# Maturing a nanobody against Migration and invasion enhancer 1

Target, Migration and invasion enhancer 1: MSSSGGDGAGSGGTEPGDGCGNGSGSGSERRVHIMVEYCEPCGFGATYEELASAVKEEYPDIEIESRLGGTGAFEIEINGQLVFSKLENGGFPYEKDLMEAIRRARNGEPLHKITNSRPPCVLL

Starting nanobody binder, numbered sequentially: DVQLQASGGGSVQAGGSLRLSCVASQNISENAAYGWYRQVPGSQRERVALIANELIMSAGSVEGRFTISRDNAKNSIYLQMNNLKPEDSAVYYCRAKDDREYWGQGTQVTVSS

Co-folded model of the target and the binder:
């Protein structure tokens, strides 16, 4: 009949519970940093925001940030390695190719440059 | 006060095609992001395809089958949906975002097996 005082009170306020098991397995994911260098006067700010949002939806723990670039720039680096260049390719990357590059980086696999950009009418 | 009007939904058999249209009531910045999203009851709204300037991003589940496009002269965006599957059944919403975010009321797409 004496069980008052367990509720609402911070009964867990004693020693911090260490009940969070460290269950991370071997082959843990590597940290991935994405830097997008883009031309803000070109209006690519909104473009960056949508790309960043899509990446974060798929990989919520990814660090992605931007910096201003020169005219026409939309340059994507993963862990300091350039994986896509609009200045070289003339277009924008497909999401599938970007997500694959990110998956490879998280797994410690070699990164490859993305050379495929929207060629619906012409194959070169 | 931009309003988006989505249309073009309907019922089709698996393997069929539909073209969705979304017309904005006013000119929105050319640098705005435009997109199509879909939602089934009880689930979160998910991105289907977007276009921001020349960037096109399409969900993997629709890549190669759906094509987003934009006609700035008509303040419109489109979603061409080919090789439809029952899994594509949902309410499809168009979205436009510049400083503010605008949503259409949605158009139902139903794909029968």
């Amino acid at each position: 009949m004496s069980s008052s005082g367990g509720d609402g009170a911070g009964s867990g306020g004693t020693e911090p519970g260490d009940g969070c098991g460290n269950g991370s397995g071997s082959g843990s994911e590597r940290r991935v940093h994405i830097m997008v260098e883009y031309c803000e006067p070109c209006g690519f700010g909104a473009t960056y925001e949508e790309l960043a949002s899509a990446v974060k939806e798929e990989y919520p723990d990814i660090e992605i940030e931007s910096r201003l670039g020169g005219t026409g720039a939309f340059e994507i680096e993963i862990n300091g390695q350039l994986v896509f260049s609009k200045l070289e390719n003339g277009g924008f990357p497909y999401e599938k190719d970007l997500m694959e590059a990110i998956r490879r980086a998280r797994n410690g696999e070699p990164l490859h440059k993305i050379t495929n950009s929207r060629p619906p009418c012409v194959l070169l | 006060d931009v309003q988006l009007q989505a249309s073009g939904g309907g019922s089709v058999q698996a393997g069929g095609s539909l073209r969705l249209s979304c017309v904005a009531s006013q000119n929105i910045s050319e640098n705005a992001a435009y997109g199509w999203y879909r939602q089934v009851p009880g689930s979160q709204r998910e991105r289907v395809a977007l276009i921001a300037n020349e960037l096109i991003m399409s969900a993997g589940s629709v890549e190669g089958r759906f094509t987003i496009s934009r006609d700035n002269a008509k303040n419109s965006i489109y979603l061409q949906m080919n090789n439809l599957k029952p899994e594509d059944s949902a309410v499809y919403y168009c979205r436009a975002k510049d400083d503010r975010e605008y949503w259409g009321q949605g158009t139902q797409v139903t794909v029968s097996s």

All structures and binding effects here are computed predictions, not experimental results.

## N53M + M57R

In the binder's CDR2, Asn53 hydrogen-bonds to target Thr47 and the Gly43 backbone and touches Phe44, while Met57 rests on target Leu51, Ala54 and Glu95. Binding under N53M + M57R is predicted to be severely impaired, so the starting design remains the reference, the best so far. No reliable pose emerges. Methionine cannot replace the amide's hydrogen bonds, and arginine brings charge to a partly hydrophobic patch; either could be responsible.

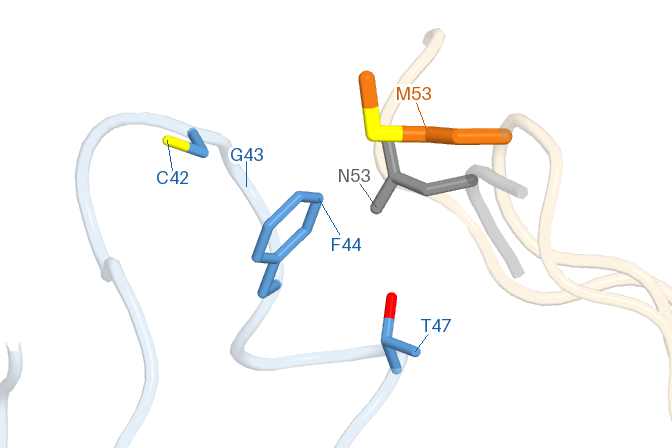
N53M (old side chain gray, new orange) overlaid on the earlier pose, near target Cys42, Gly43, Phe44 and Thr47 (blue). Dashes in these pictures mark polar contacts in a single prediction; only those that persist from model to model count as bonds in the text.

## Y34I + L55M

Binder Tyr34, in CDR1, has no stable target contact, while Leu55, in CDR2, lies against target Thr47, Leu51 and Phe92. The Y34I + L55M form is predicted to grip more tightly and becomes the reference. Met55 keeps those partners and adds target Pro93, while Ile34 makes no lasting contact. Methionine's flexible reach may suit this hydrophobic patch, though neither mutation is tested alone.

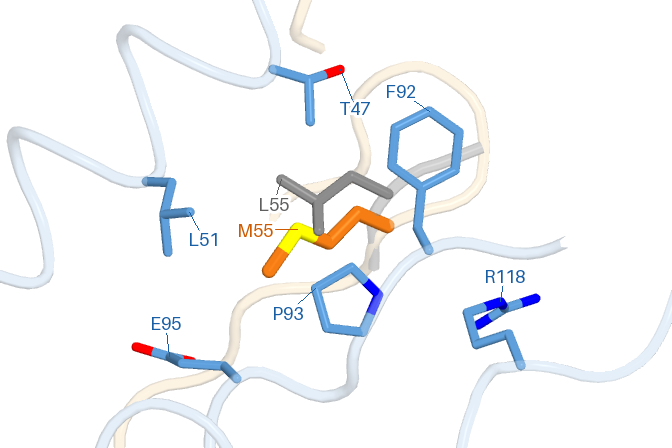
L55M among target Thr47, Leu51, Phe92 and Pro93.

## M55F + S58K

Binder Met55 touches target Thr47, Leu51, Phe92 and Pro93, and Ser58 makes a backbone hydrogen bond to target Glu95. The predicted effect of M55F + S58K is roughly nil, and the reference stands. Phe55 keeps only Thr47 and Phe92, and Lys58 sits near the like charge of target Arg118. New backbone hydrogen bonds, from binder Asn53 to Cys42 and Ile56 to Arg118, may offset the losses.

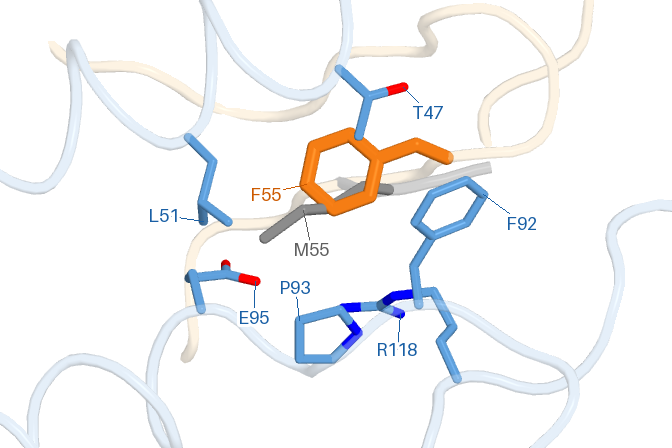
M55F beside target Thr47, Leu51, Phe92 and Pro93.

## A52D + M55F

Binder Ala52 nestles against target Thr47 and bonds to it through the backbone, while Met55 covers the hydrophobic patch. The modelled interface for A52D + M55F is far worse than the reference's, and the pair is dropped. No dependable pose is found. Since Phe55 was tolerated alongside Lys58, suspicion falls on aspartate, which may crowd a charge against the target's helix.

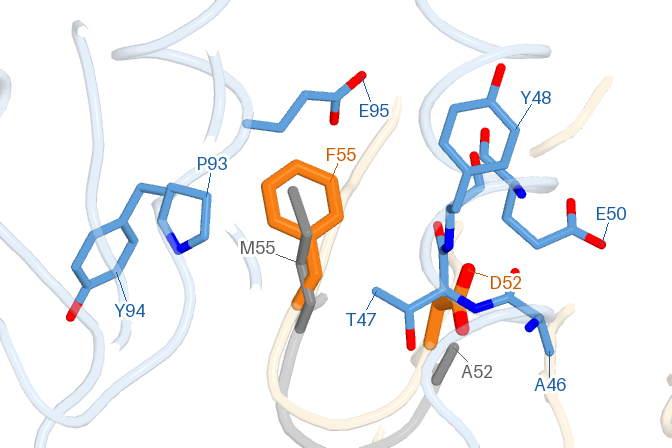
A52D + M55F overlaid on the earlier pose, near target Ala46, Thr47, Glu50 and Pro93.

## E30S + M57L

Binder Glu30, in CDR1, has no persistent contact, and Met57 now touches target Glu50, Leu51 and Glu95. The computed verdict on E30S + M57L is improved binding, making this the reference. Leu57 keeps all three partners, Ser30 has none, and binder framework Arg47 gains contact with target Ala54. Leucine may fit with less loss of flexibility, or removing a negative charge may help near an acidic surface.

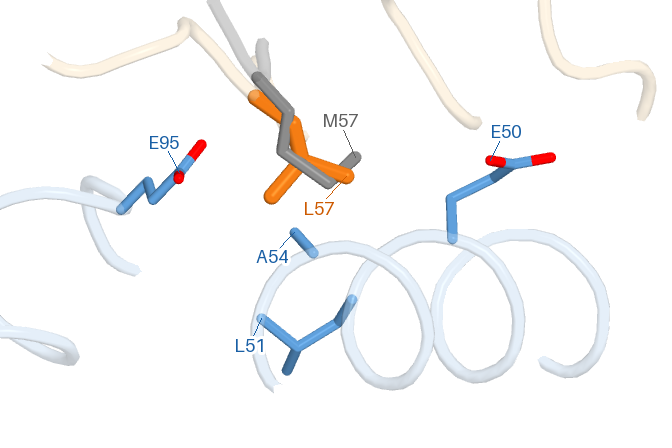
M57L against target Glu50, Leu51, Ala54 and Glu95.

## N31F

Binder Asn31, in CDR1, touches target Gly43. N31F is predicted to benefit binding relative to the reference and is carried forward. Yet Phe31 has no stable target contact, and binder Asn53 loses its contact with Phe44. The contacts do not explain the gain.

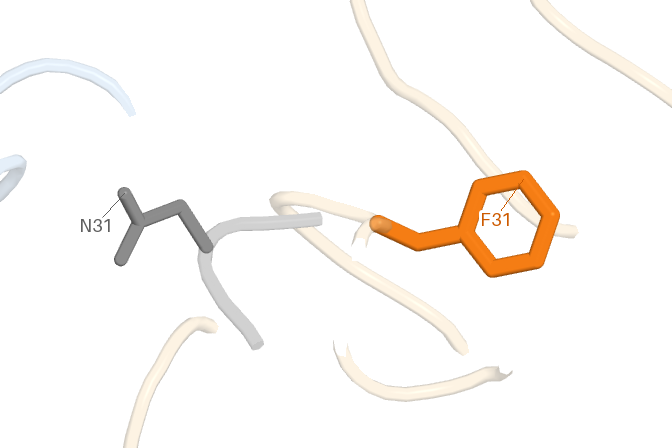
N31F, with the old binder overlaid on the new pose and no target residue close enough to draw.

## E54W + L57Y

Binder Glu54 leans on target Phe92, and Leu57 on Glu50, Leu51 and Glu95. Binding under E54W + L57Y is predicted to suffer badly, so the reference is kept. The design yields no trustworthy pose. Two large rings may be more than this closely packed loop can accommodate, but their effects cannot be separated.

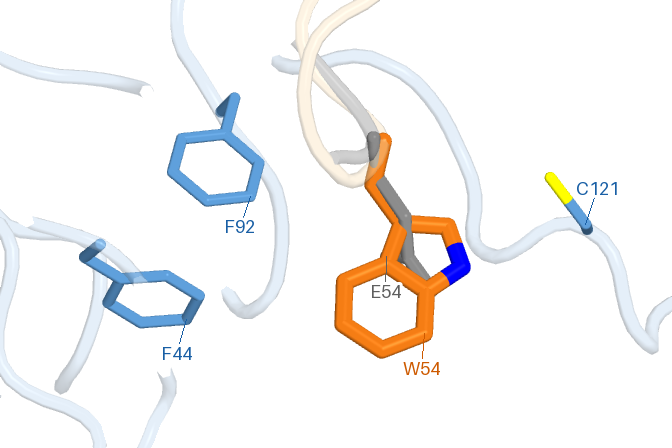
E54W overlaid on the earlier pose, near target Phe44, Phe92 and Cys121.

## M55V + I56L

In the current reference, binder Met55 reaches target Phe74 as well as Thr47, Leu51, Phe92 and Pro93, while Ile56 touches Arg118. The M55V + I56L form is expected to grip far less tightly and is discarded. Val55 retains only Thr47 and Phe92, whereas Leu56 keeps Arg118 and adds Cys121. Binder Asn53 loses its bond to target Thr47, and binder Arg47 its salt bridge to Glu57. Valine is probably too short to fill the patch.

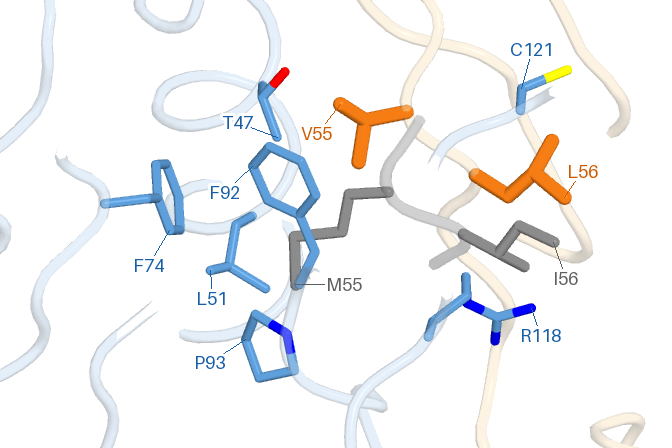
M55V + I56L near target Thr47, Leu51, Phe74, Phe92, Arg118 and Cys121.

## L50R

Binder Leu50, in CDR2, rests against target Glu50. The predicted effect of L50R is unfavorable, and leucine stays. Arg50 nevertheless forms a salt bridge with Glu50 and hydrogen-bonds to its backbone and to target Ser53. Binder Arg95, in CDR3, already pairs with that glutamate, so a second arginine may not repay the cost of shedding water. Extra polar contacts do not guarantee a better design.

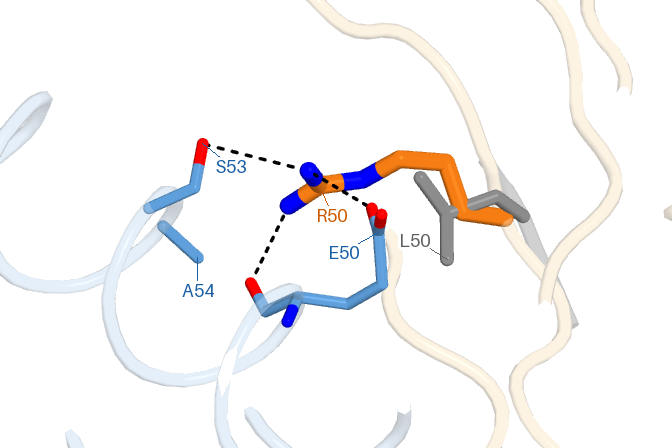
L50R beside target Glu50, Ser53 and Ala54.

## N53F + L57Y

Binder Asn53 hydrogen-bonds to target Gly43 and Thr47, and Leu57 sits on Glu50, Leu51 and Glu95. The modelled interface for N53F + L57Y is much poorer than the reference's, and neither mutation is kept. No convincing pose results. Phenylalanine lacks the amide's bonding groups and tyrosine may be too bulky, but either alone might account for the loss.

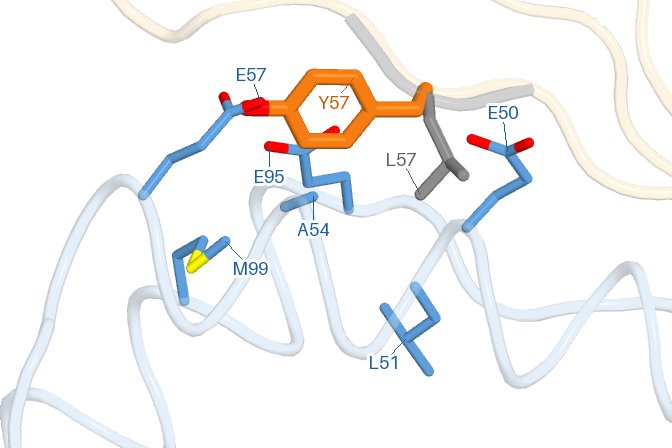
L57Y overlaid on the earlier pose, near target Glu50, Leu51, Ala54 and Glu95.

## L57I

Binder Leu57 spans target Glu50, Leu51 and Glu95. The computed verdict on L57I is worsened binding, so the reference holds. Ile57 loses Glu95, and binder Arg47 loses its salt bridge to that residue. Binder Met55 also trades Phe74 for Glu95. Because the two side chains are isomers, shape is the likely cause: isoleucine branches closer to the backbone than leucine or methionine does.

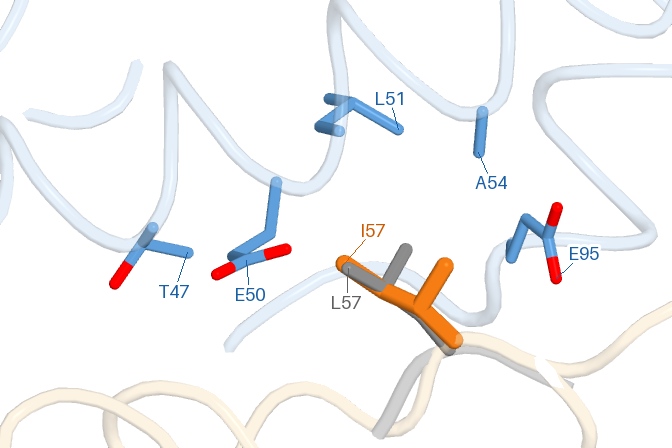
L57I near target Glu50, Leu51, Ala54 and Glu95.

## I34V + S58Y

Binder Ile34 makes no lasting contact, while Ser58 has its backbone bond to target Glu95. I34V + S58Y is predicted to be about neutral and is not adopted. Val34 also lacks a stable partner. Tyr58 gives up the bond and lies on target Arg118, which gains a salt bridge with binder Glu63. Binder Met55 loses Phe74 and Pro93, so gains and losses may cancel.

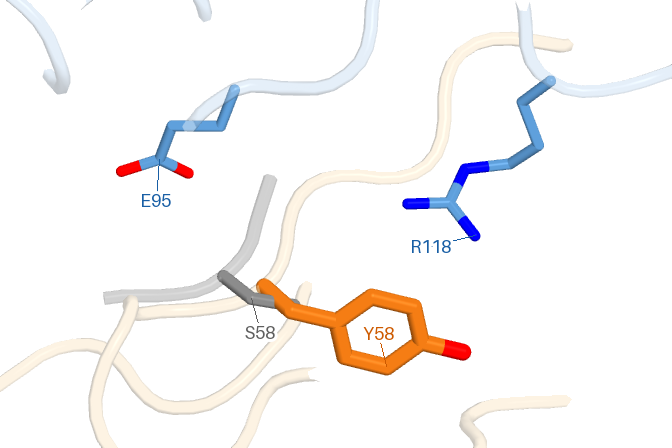
S58Y near target Glu95 and Arg118.

## S30I + F31L

Neither binder Ser30 nor Phe31 holds a steady contact with the target. Predicted binding under S30I + F31L is essentially preserved, leaving the reference unchanged. The new residues make no stable contacts either, although binder Lys97 gains a salt bridge with target Glu49. This part of CDR1 probably has room to vary.

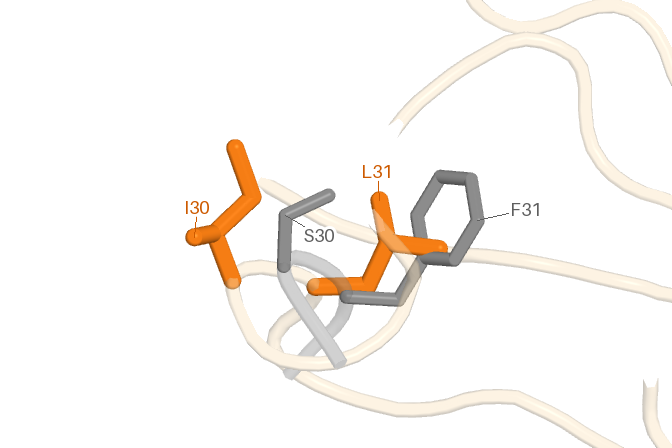
S30I + F31L, with no target residue close enough to draw.

## I56F

Binder Ile56 lies against target Arg118. The I56F form is predicted to grip about as tightly, and isoleucine is retained. Phe56 touches the same arginine and nothing more, suggesting that the site accepts a larger side chain without rewarding it.

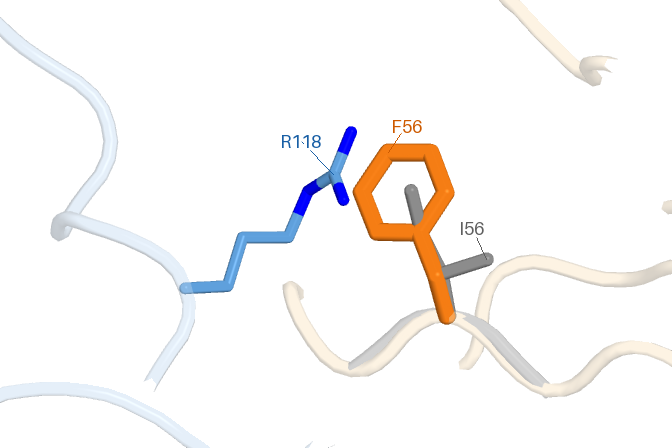
I56F beside target Arg118.

## A33S + I56L

Binder Ala33, in CDR1, touches target Glu50, and Ile56 touches Arg118. The computed effect of A33S + I56L is negligible, so the reference stays. Ser33 adds a hydrogen bond to Glu50, perhaps merely replacing one to water, and Leu56 keeps Arg118. Leucine's tolerance here points to valine as the likelier problem in M55V + I56L.

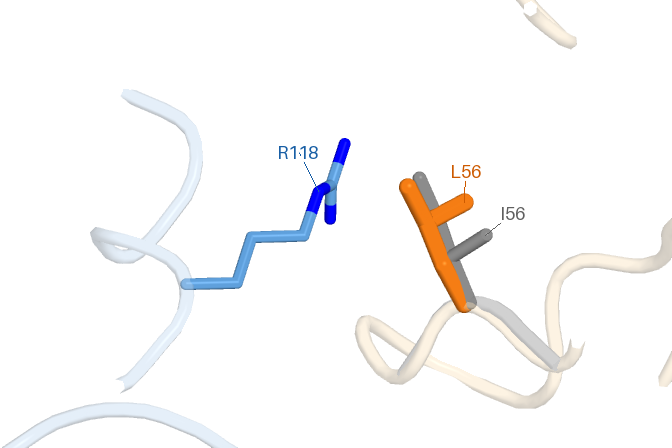
I56L beside target Arg118.

## E54R + I56T

Binder Glu54 contacts target Phe92, and Ile56 contacts Arg118. The modelled interface for E54R + I56T falls far below the reference's, and both mutations are rejected. No pose can be assigned with confidence. Arg54 may be too bulky or repelled by target Arg118, and threonine offers less hydrophobic surface; the cause remains unresolved.

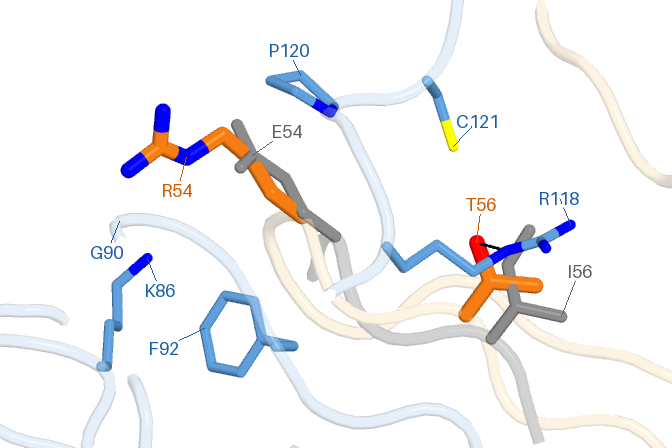
E54R + I56T overlaid on the earlier pose, near target Lys86, Phe92, Arg118 and Cys121.

## The resulting design

The best design carries E30S + N31F + Y34I + L55M + M57L. It has a confidently modelled interface and is predicted to bind far better than the start.

Final sequence: DVQLQASGGGSVQAGGSLRLSCVASQNISSFAAIGWYRQVPGSQRERVALIANEMILSAGSVEGRFTISRDNAKNSIYLQMNNLKPEDSAVYYCRAKDDREYWGQGTQVTVSS

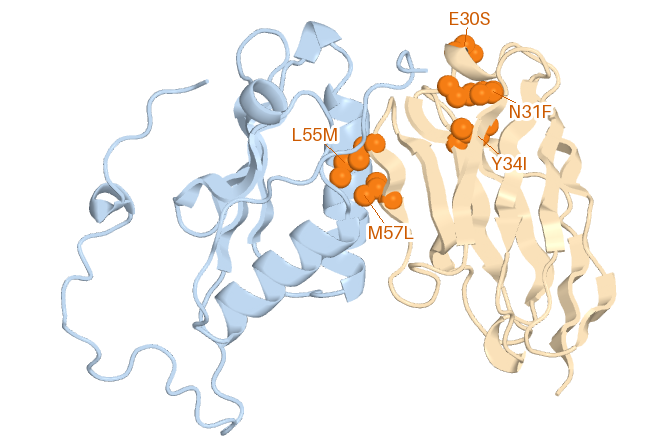
The final complex, with the target pale blue, the binder pale orange and mutated side chains as orange spheres.

## What the target wants

The predictions favor a binder whose CDR2 carries the interface. Position 55 suits a long hydrophobic side chain, with methionine reaching target Thr47, Leu51, Phe74, Phe92 and Pro93. Position 57 suits leucine, against target Glu50, Leu51 and Glu95. Around them, the favored design keeps small Ala52, hydrogen-bonding Asn53, Glu54 against target Phe92, and nonpolar Leu50. Binder Arg47 forms salt bridges with target Glu57 and Glu95, and binder Arg95 with Glu50, though neither arginine is varied.

Binder position 56 accepts isoleucine, leucine or phenylalanine, and positions 30, 31, 33, 34 and 58 allow some variety. The predictions argue against Arg50 and Ile57 in the binder. With less certainty, since they appear only in pairs, they also disfavor Asp52, Val55, Thr56, hydrophobic replacements for Asn53, and large aromatics or arginine at 54 and 57.